The target was a plasmid stabilisation system protein from Bacteroidales.

Target sequence: MLSIKWSNRAVKEKSDILRYWVKRNGTETYSEKIEAETDKAINLIVENRLIGEKVKNRDNVRRLTVMHDYAIYYTVIKNNLYILSFWDNRQDPERLEL

Starting minibinder: MTEEEKLEKEYKEAKEEKDKAFEKKVELMLKTFELIRKYANGEISDDEFEKESDKLNKEYSKQKNKFIKFFDKEEKIAEKLKKVREQ

Folding the sequences together gives this model.
Amino acid sequence: MLSIKWSNRAVKEKSDILRYWVKRNGTETYSEKIEAETDKAINLIVENRLIGEKVKNRDNVRRLTVMHDYAIYYTVIKNNLYILSFWDNRQDPERLEL
Amino acid sequence: MTEEEKLEKEYKEAKEEKDKAFEKKVELMLKTFELIRKYANGEISDDEFEKESDKLNKEYSKQKNKFIKFFDKEEKIAEKLKKVREQ
Repeated sequence: MLSIKWSNRAVKEKSDILRYWVKRNGTETYSEKIEAETDKAINLIVENRLIGEKVKNRDNVRRLTVMHDYAIYYTVIKNNLYILSFWDNRQDPERLEL
Repeated sequence: MTEEEKLEKEYKEAKEEKDKAFEKKVELMLKTFELIRKYANGEISDDEFEKESDKLNKEYSKQKNKFIKFFDKEEKIAEKLKKVREQ
């Protein structure tokens, strides 16, 4: 079973997104949905590491969409799943620095 | 106890377990960052890092699955409560 390792960047990006929705909505409901769907997506990657689409010009990096608006960028090295970024798909993809 | 009161109790219990699982996920993530820092600084061996990293990952995965379980349960109970209250 793959060991799951979150980068500091990915943790911060997700935290910022979750905090944004709590502030905007005045409740944690949508942010908790994002968290749960993210965990389900990670389970899918653990079951099939090739499930995400390859990222152009990035060797061994894949992305998997979460809830339409977000993506997990990840790589698998040996027995580790590294979560490199939790990305808002509405941002300019050139701003994503892997 | 009424159906509504029973569902309200079950809702509260699911929410508490969901919140507890989330808090443990955060705690384990922080412990993992600290473990990585110690390893990078030469404070622990390759074998110690691998062993402790595996232990933390197993517990993280357990709490992740608990979070999913109780989030889904809480959501389902909330739907039942809405129906009971609408009558």

Every structure and binding effect described here was computed rather than measured.

The first design carried K64R, in the binder's second helix, where Lys64 lay against the target's Asp39 and hydrogen-bonded to its Asn43. After K64R, the binder showed a predicted loss in affinity relative to the running best, still the starting sequence. Arginine kept those contacts and reached the target's Ile42, but the binder's Tyr60 lost its hydrogen bond to the target's Trp6. The broader tip may have unsettled its neighbours.

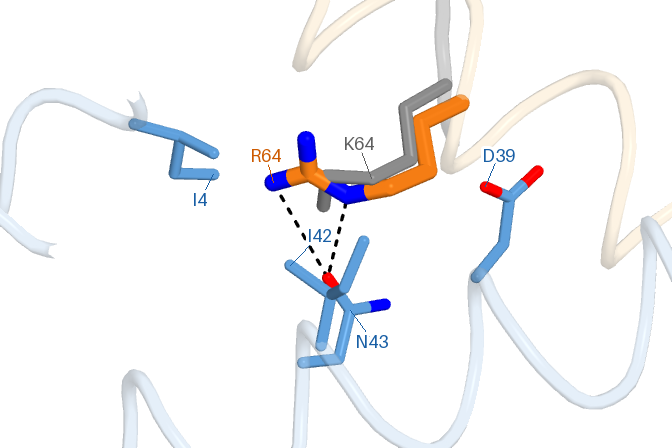
K64R, with the old side chain in gray, the new one in orange, and the target's Ile4, Asp39, Ile42 and Asn43 in blue. Dashes in these pictures mark polar contacts in a single prediction; the discussion ignores those that don't recur across predictions.

Next came K64H, replacing the same lysine beside the target's Asp39 and Asn43. The binder with K64H was predicted to bind far less avidly than the running best. No reliable complex emerged. Histidine is shorter, stiffer and mostly uncharged, so it probably could not reproduce lysine's reach or its attraction to the aspartate.

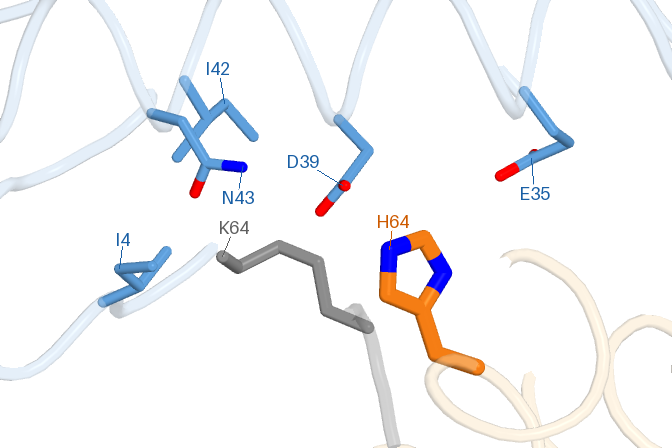
K64H near the target's Asp39, Ile42 and Asn43.

In the binder's first helix, K25Y replaced a lysine that formed salt bridges with the target's Glu35 and Asp39. Now, when it came to K25Y, predicted binding got much worse. The binder could not be placed with confidence, plausibly because a bulky, neutral ring could not stand in for a compact positive tip between acidic side chains.

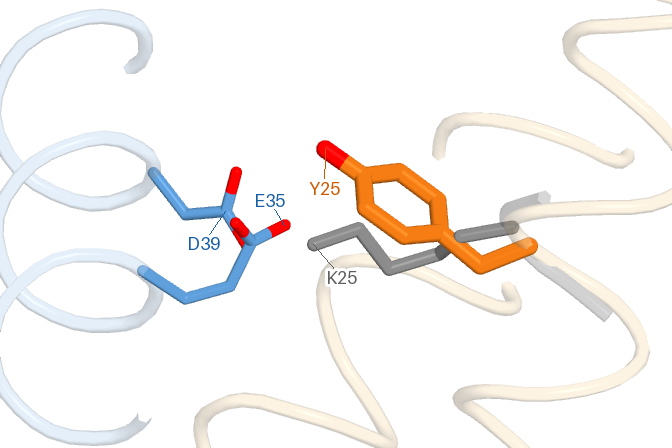
K25Y laid onto the earlier design's pose, beside the target's Glu35 and Asp39.

One turn along that helix, M29T changed a methionine that rested on the target's Trp6 and Val11. This mutation was expected to strengthen the complex, and it became part of the running best. Threonine only grazed Val11, while the binder's Tyr60 gained contact with the target's Ile4. Perhaps the smaller side chain let the surfaces settle together, though the contacts did not establish that.

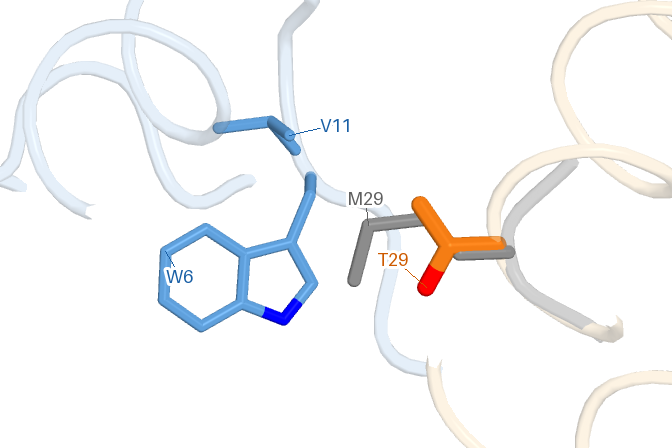
M29T beside the target's Trp6 and Val11.

With Thr29 in place, K25D reversed the charge of the binder lysine paired with the target's Glu35 and Asp39. After K25D, the modelled affinity fell far below that of the running best. There was no trustworthy arrangement to inspect, but an aspartate here would give up the salt bridges and probably repel the former partners.

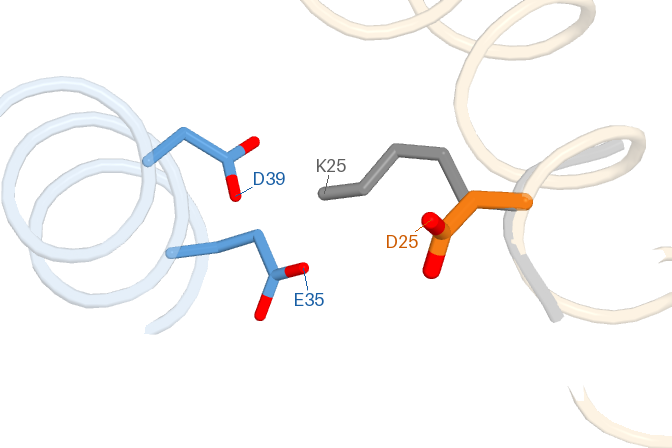
K25D laid onto the earlier design's pose, facing the target's Glu35 and Asp39.

S53E altered a serine in the binder's second helix that hydrogen-bonded to Lys5, on a strand of the target. The binder with S53E was predicted to bind about as avidly as the running best, and the serine stayed. Glutamate made a salt bridge with Lys5. Elsewhere, the binder's Thr29 closed in on the target's Val11, while its Tyr60 left the target's Ile4. These shifts may have cancelled, and a salt bridge often gains little once both charges have shed water.

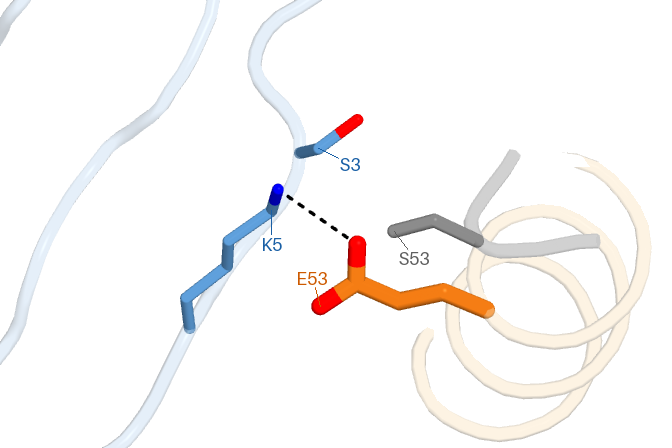
S53E beside the target's Ser3 and Lys5.

F67W enlarged the binder's Phe67, a ring in the second helix that sat against the target's helical residues Glu35 and Ala36. When it came to F67W, computed binding got much worse. The docking became uncertain, which suggested that tryptophan's fused rings were too wide for the space against that helix.

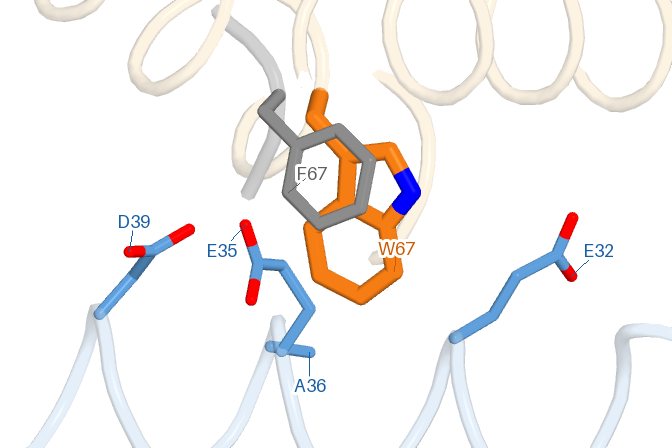
F67W near the target's Glu32, Glu35, Ala36 and Asp39.

Back opposite the target's strand, N57Y replaced the binder's Asn57, which touched the target's Ser3 and hydrogen-bonded to the backbone of its Ile4. N57Y was expected to weaken the complex greatly. Tyrosine lay across the target's Leu2, Ser3 and Ile4, and bonded to the Leu2 backbone instead. Meanwhile the binder's Phe33, Ser53 and Tyr60 lost their contacts with the target's Ser7, Lys5 and Ile4, respectively. The ring seemed to have made room for itself at the expense of the surrounding fit.

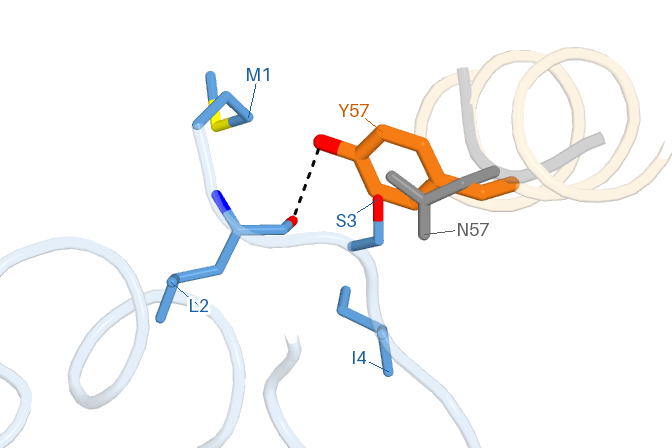
N57Y alongside the target's Met1, Leu2, Ser3 and Ile4.

K25R returned to the binder lysine that bridged the target's Glu35 and Asp39, this time keeping the positive charge. After K25R, the binder showed a large predicted loss in affinity relative to the running best. No dependable binding mode was found. Taken with tyrosine and aspartate, this suggested that the site needed lysine's shape as well as its charge.

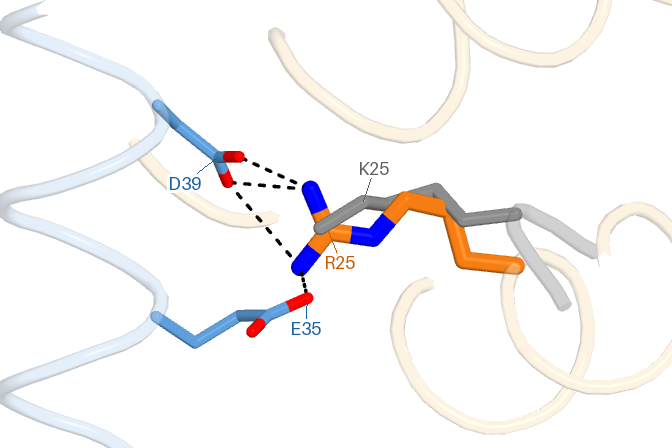
K25R beside the target's Glu35 and Asp39.

F67Y added a hydroxyl to the binder ring resting on the target's Glu35 and Ala36. The binder with F67Y was predicted to bind more avidly than the running best and took its place. Tyrosine preserved the packing and hydrogen-bonded to the backbone of the target's Glu32. Unlike tryptophan, it kept the ring's width, and its polar tip probably suited these acidic surroundings.

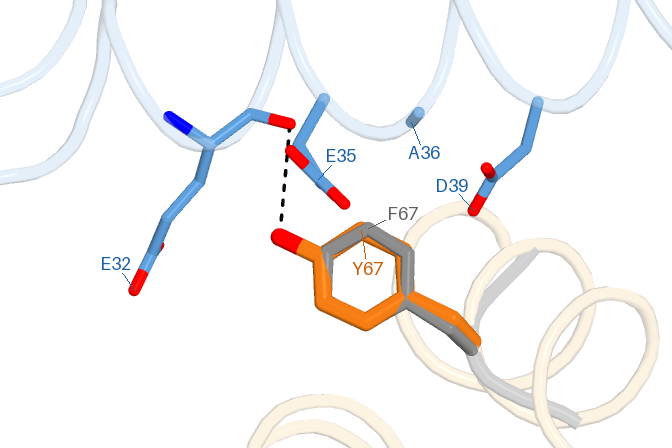
F67Y against the target's Glu32, Glu35, Ala36 and Asp39.

On this background, K64A trimmed the binder's Lys64, which by now touched the target's Ile4, Asp39 and Ile42 and still hydrogen-bonded to its Asn43. When it came to K64A, predicted binding got much worse. Alanine reached only Asp39, and the binder's Phe33 and Tyr60 came away from the target's Ser7 and Ile4. Lysine apparently served both through its polar tip and through its long hydrocarbon stem, which spanned the target's strand and helix.

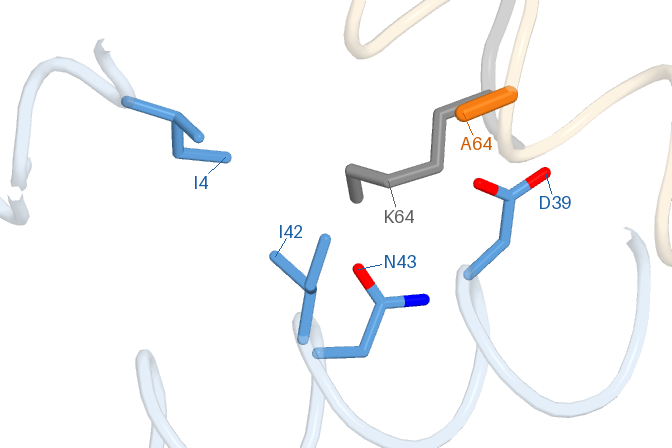
K64A near the target's Ile4, Asp39, Ile42 and Asn43.

Further along the binder's second helix, E75L replaced a glutamate that formed a salt bridge with the target's Lys33. E75L was expected to weaken the complex severely, and the binder's position became unreliable. Leucine could not pair with lysine's charge, so that pairing may have been holding this end of the interface in place.

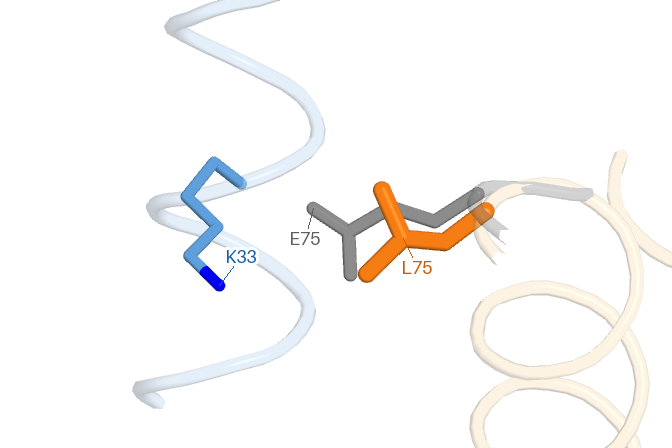
E75L laid onto the earlier design's pose, beside the target's Lys33.

Y67E exchanged the binder's Tyr67, which covered the target's Glu35 and Ala36 and bonded to its Glu32 backbone, for an acid. After Y67E, computed affinity dropped far below that of the running best. No convincing complex was obtained. The likely cost was both the loss of the ring's packing and the arrival of a negative charge among the target's carboxylates.

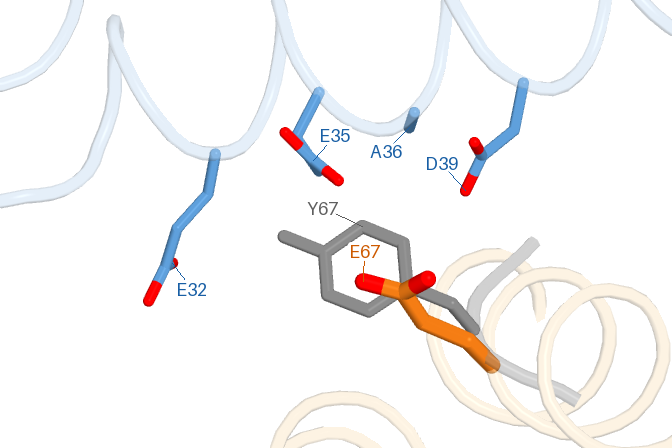
Y67E laid onto the earlier design's pose, near the target's Glu32, Glu35, Ala36 and Asp39.

K64H was then tried with Thr29 and Tyr67 present, removing the binder lysine that contacted the target's Ile4, Asp39, Ile42 and Asn43. The binder with K64H was predicted to bind far less avidly than the running best, again without a well-defined placement. Across the substitutions here, long, charged arginine cost less than histidine or alanine, which suggested that reach and charge mattered, with lysine's slimmer tip fitting best.

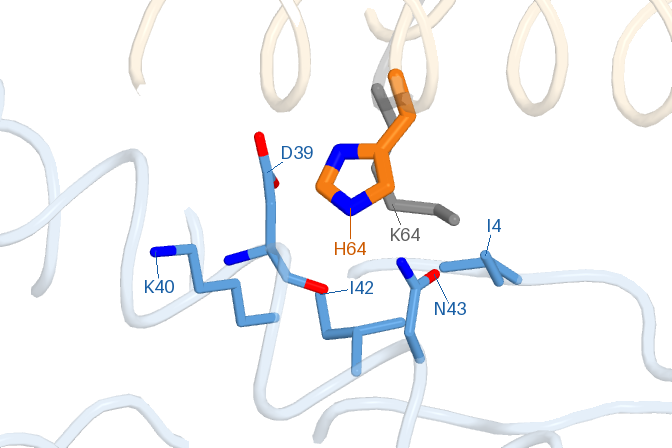
K64H laid onto the earlier design's pose, near the target's Ile4, Asp39, Ile42 and Asn43.

In the binder's first helix, K18L replaced a lysine that formed a salt bridge with the target's Glu32. When it came to K18L, predicted binding got better, and the design became the running best. Leucine leaned against Glu32, while the binder's Lys15 took up salt bridges with the target's Glu28 and Glu32. In exchange, the binder's Tyr67 lost its backbone hydrogen bond and its Asp19 came near the like-charged Glu28 of the target. The gain plausibly came from leucine supplying packing while a neighbour took over the charge pairing.

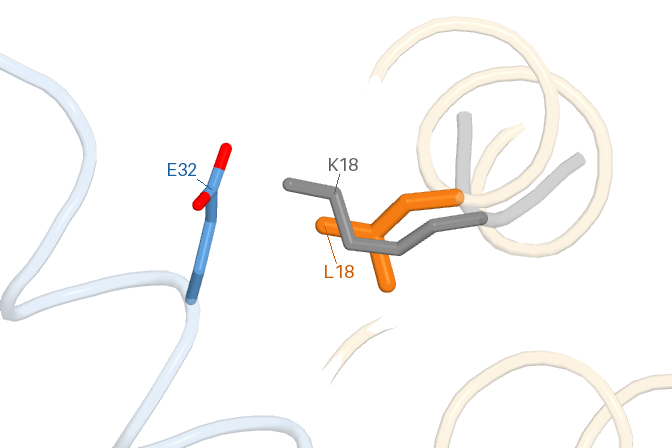
K18L against the target's Glu32.

E74K reversed the charge of the binder's Glu74, in the second helix, which sat close to the target's similarly negative Glu32. E74K was expected to leave the complex about as stable as before, and it was not carried forward. The new lysine did form a salt bridge with Glu32. That may have added little because the binder's Lys15 already paired with the same glutamate.

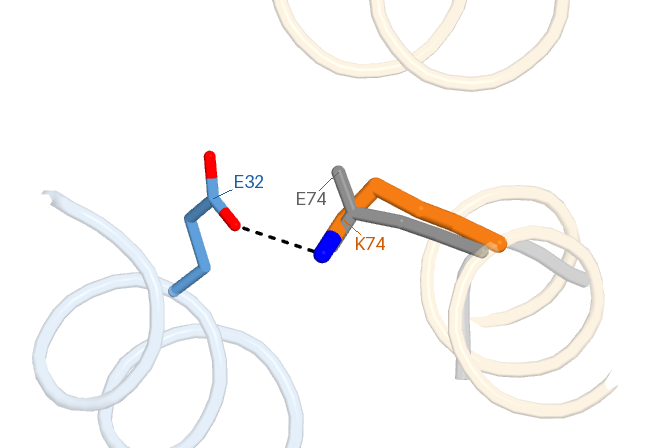
E74K beside the target's Glu32.

F71L replaced the binder's Phe71, a second-helix ring lying across the target's Glu32, Lys33 and Ala36. After F71L, the binder showed a large predicted loss in affinity relative to the running best. Its orientation on the target was left in doubt. Leucine is also hydrophobic, so the missing ingredient was probably the broad, flat face that covered the alanine and the stems of the charged residues.

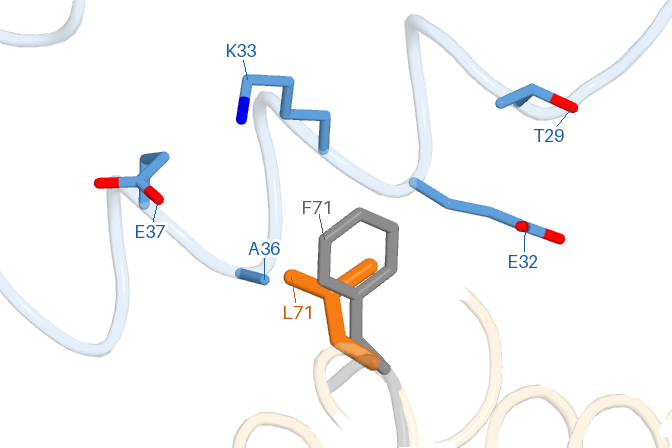
F71L laid onto the earlier design's pose, near the target's Glu32, Lys33 and Ala36.

The best design overall was therefore K18L/M29T/F67Y, with a confidently modelled interface and predicted binding far better than at the start.

Final sequence: MTEEEKLEKEYKEAKEELDKAFEKKVELTLKTFELIRKYANGEISDDEFEKESDKLNKEYSKQKNKYIKFFDKEEKIAEKLKKVREQ

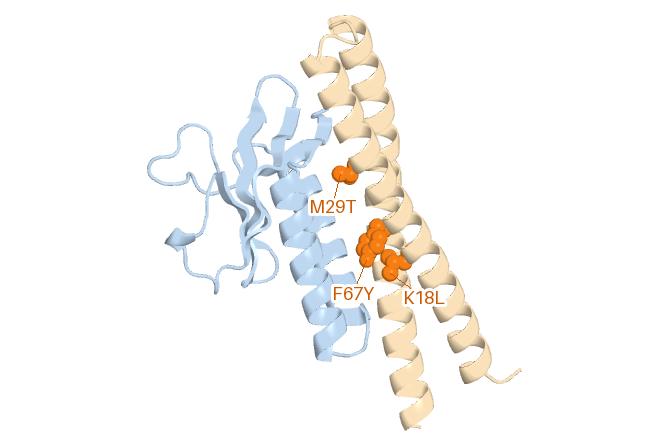
The final complex, with the target in pale blue, the binder in pale orange, and the side chains that differ from the start as orange spheres.

So what did this target want from a binder? Along its helix, the predictions favored lysine at binder position 25, facing the target's Glu35 and Asp39, and at position 64, reaching its Asp39, Ile42 and Asn43. Even arginine was a poorer substitute at both. They favored aromatic rings over the target's Ala36, with tyrosine at binder position 67 and phenylalanine at 71, and a glutamate at 75 to meet the target's Lys33. Near the target's Glu32, they preferred leucine at binder position 18, with Lys15 alongside to supply the charge.

Toward the target's strand, the predictions favored modest side chains on the binder: threonine over methionine at 29, and asparagine over tyrosine at 57, where it bonded to the target's backbone. The binder's Phe33 and Tyr60 also made contact on this side, though neither was mutated.

The changes to avoid were acids at binder positions 25 and 67, oversized rings at 25, 57 and 67, shorter side chains at 64 and 71, and a hydrophobic replacement at 75. New salt bridges at 53 and 74 brought no clear predicted benefit, so an added contact was best judged together with what happened around it.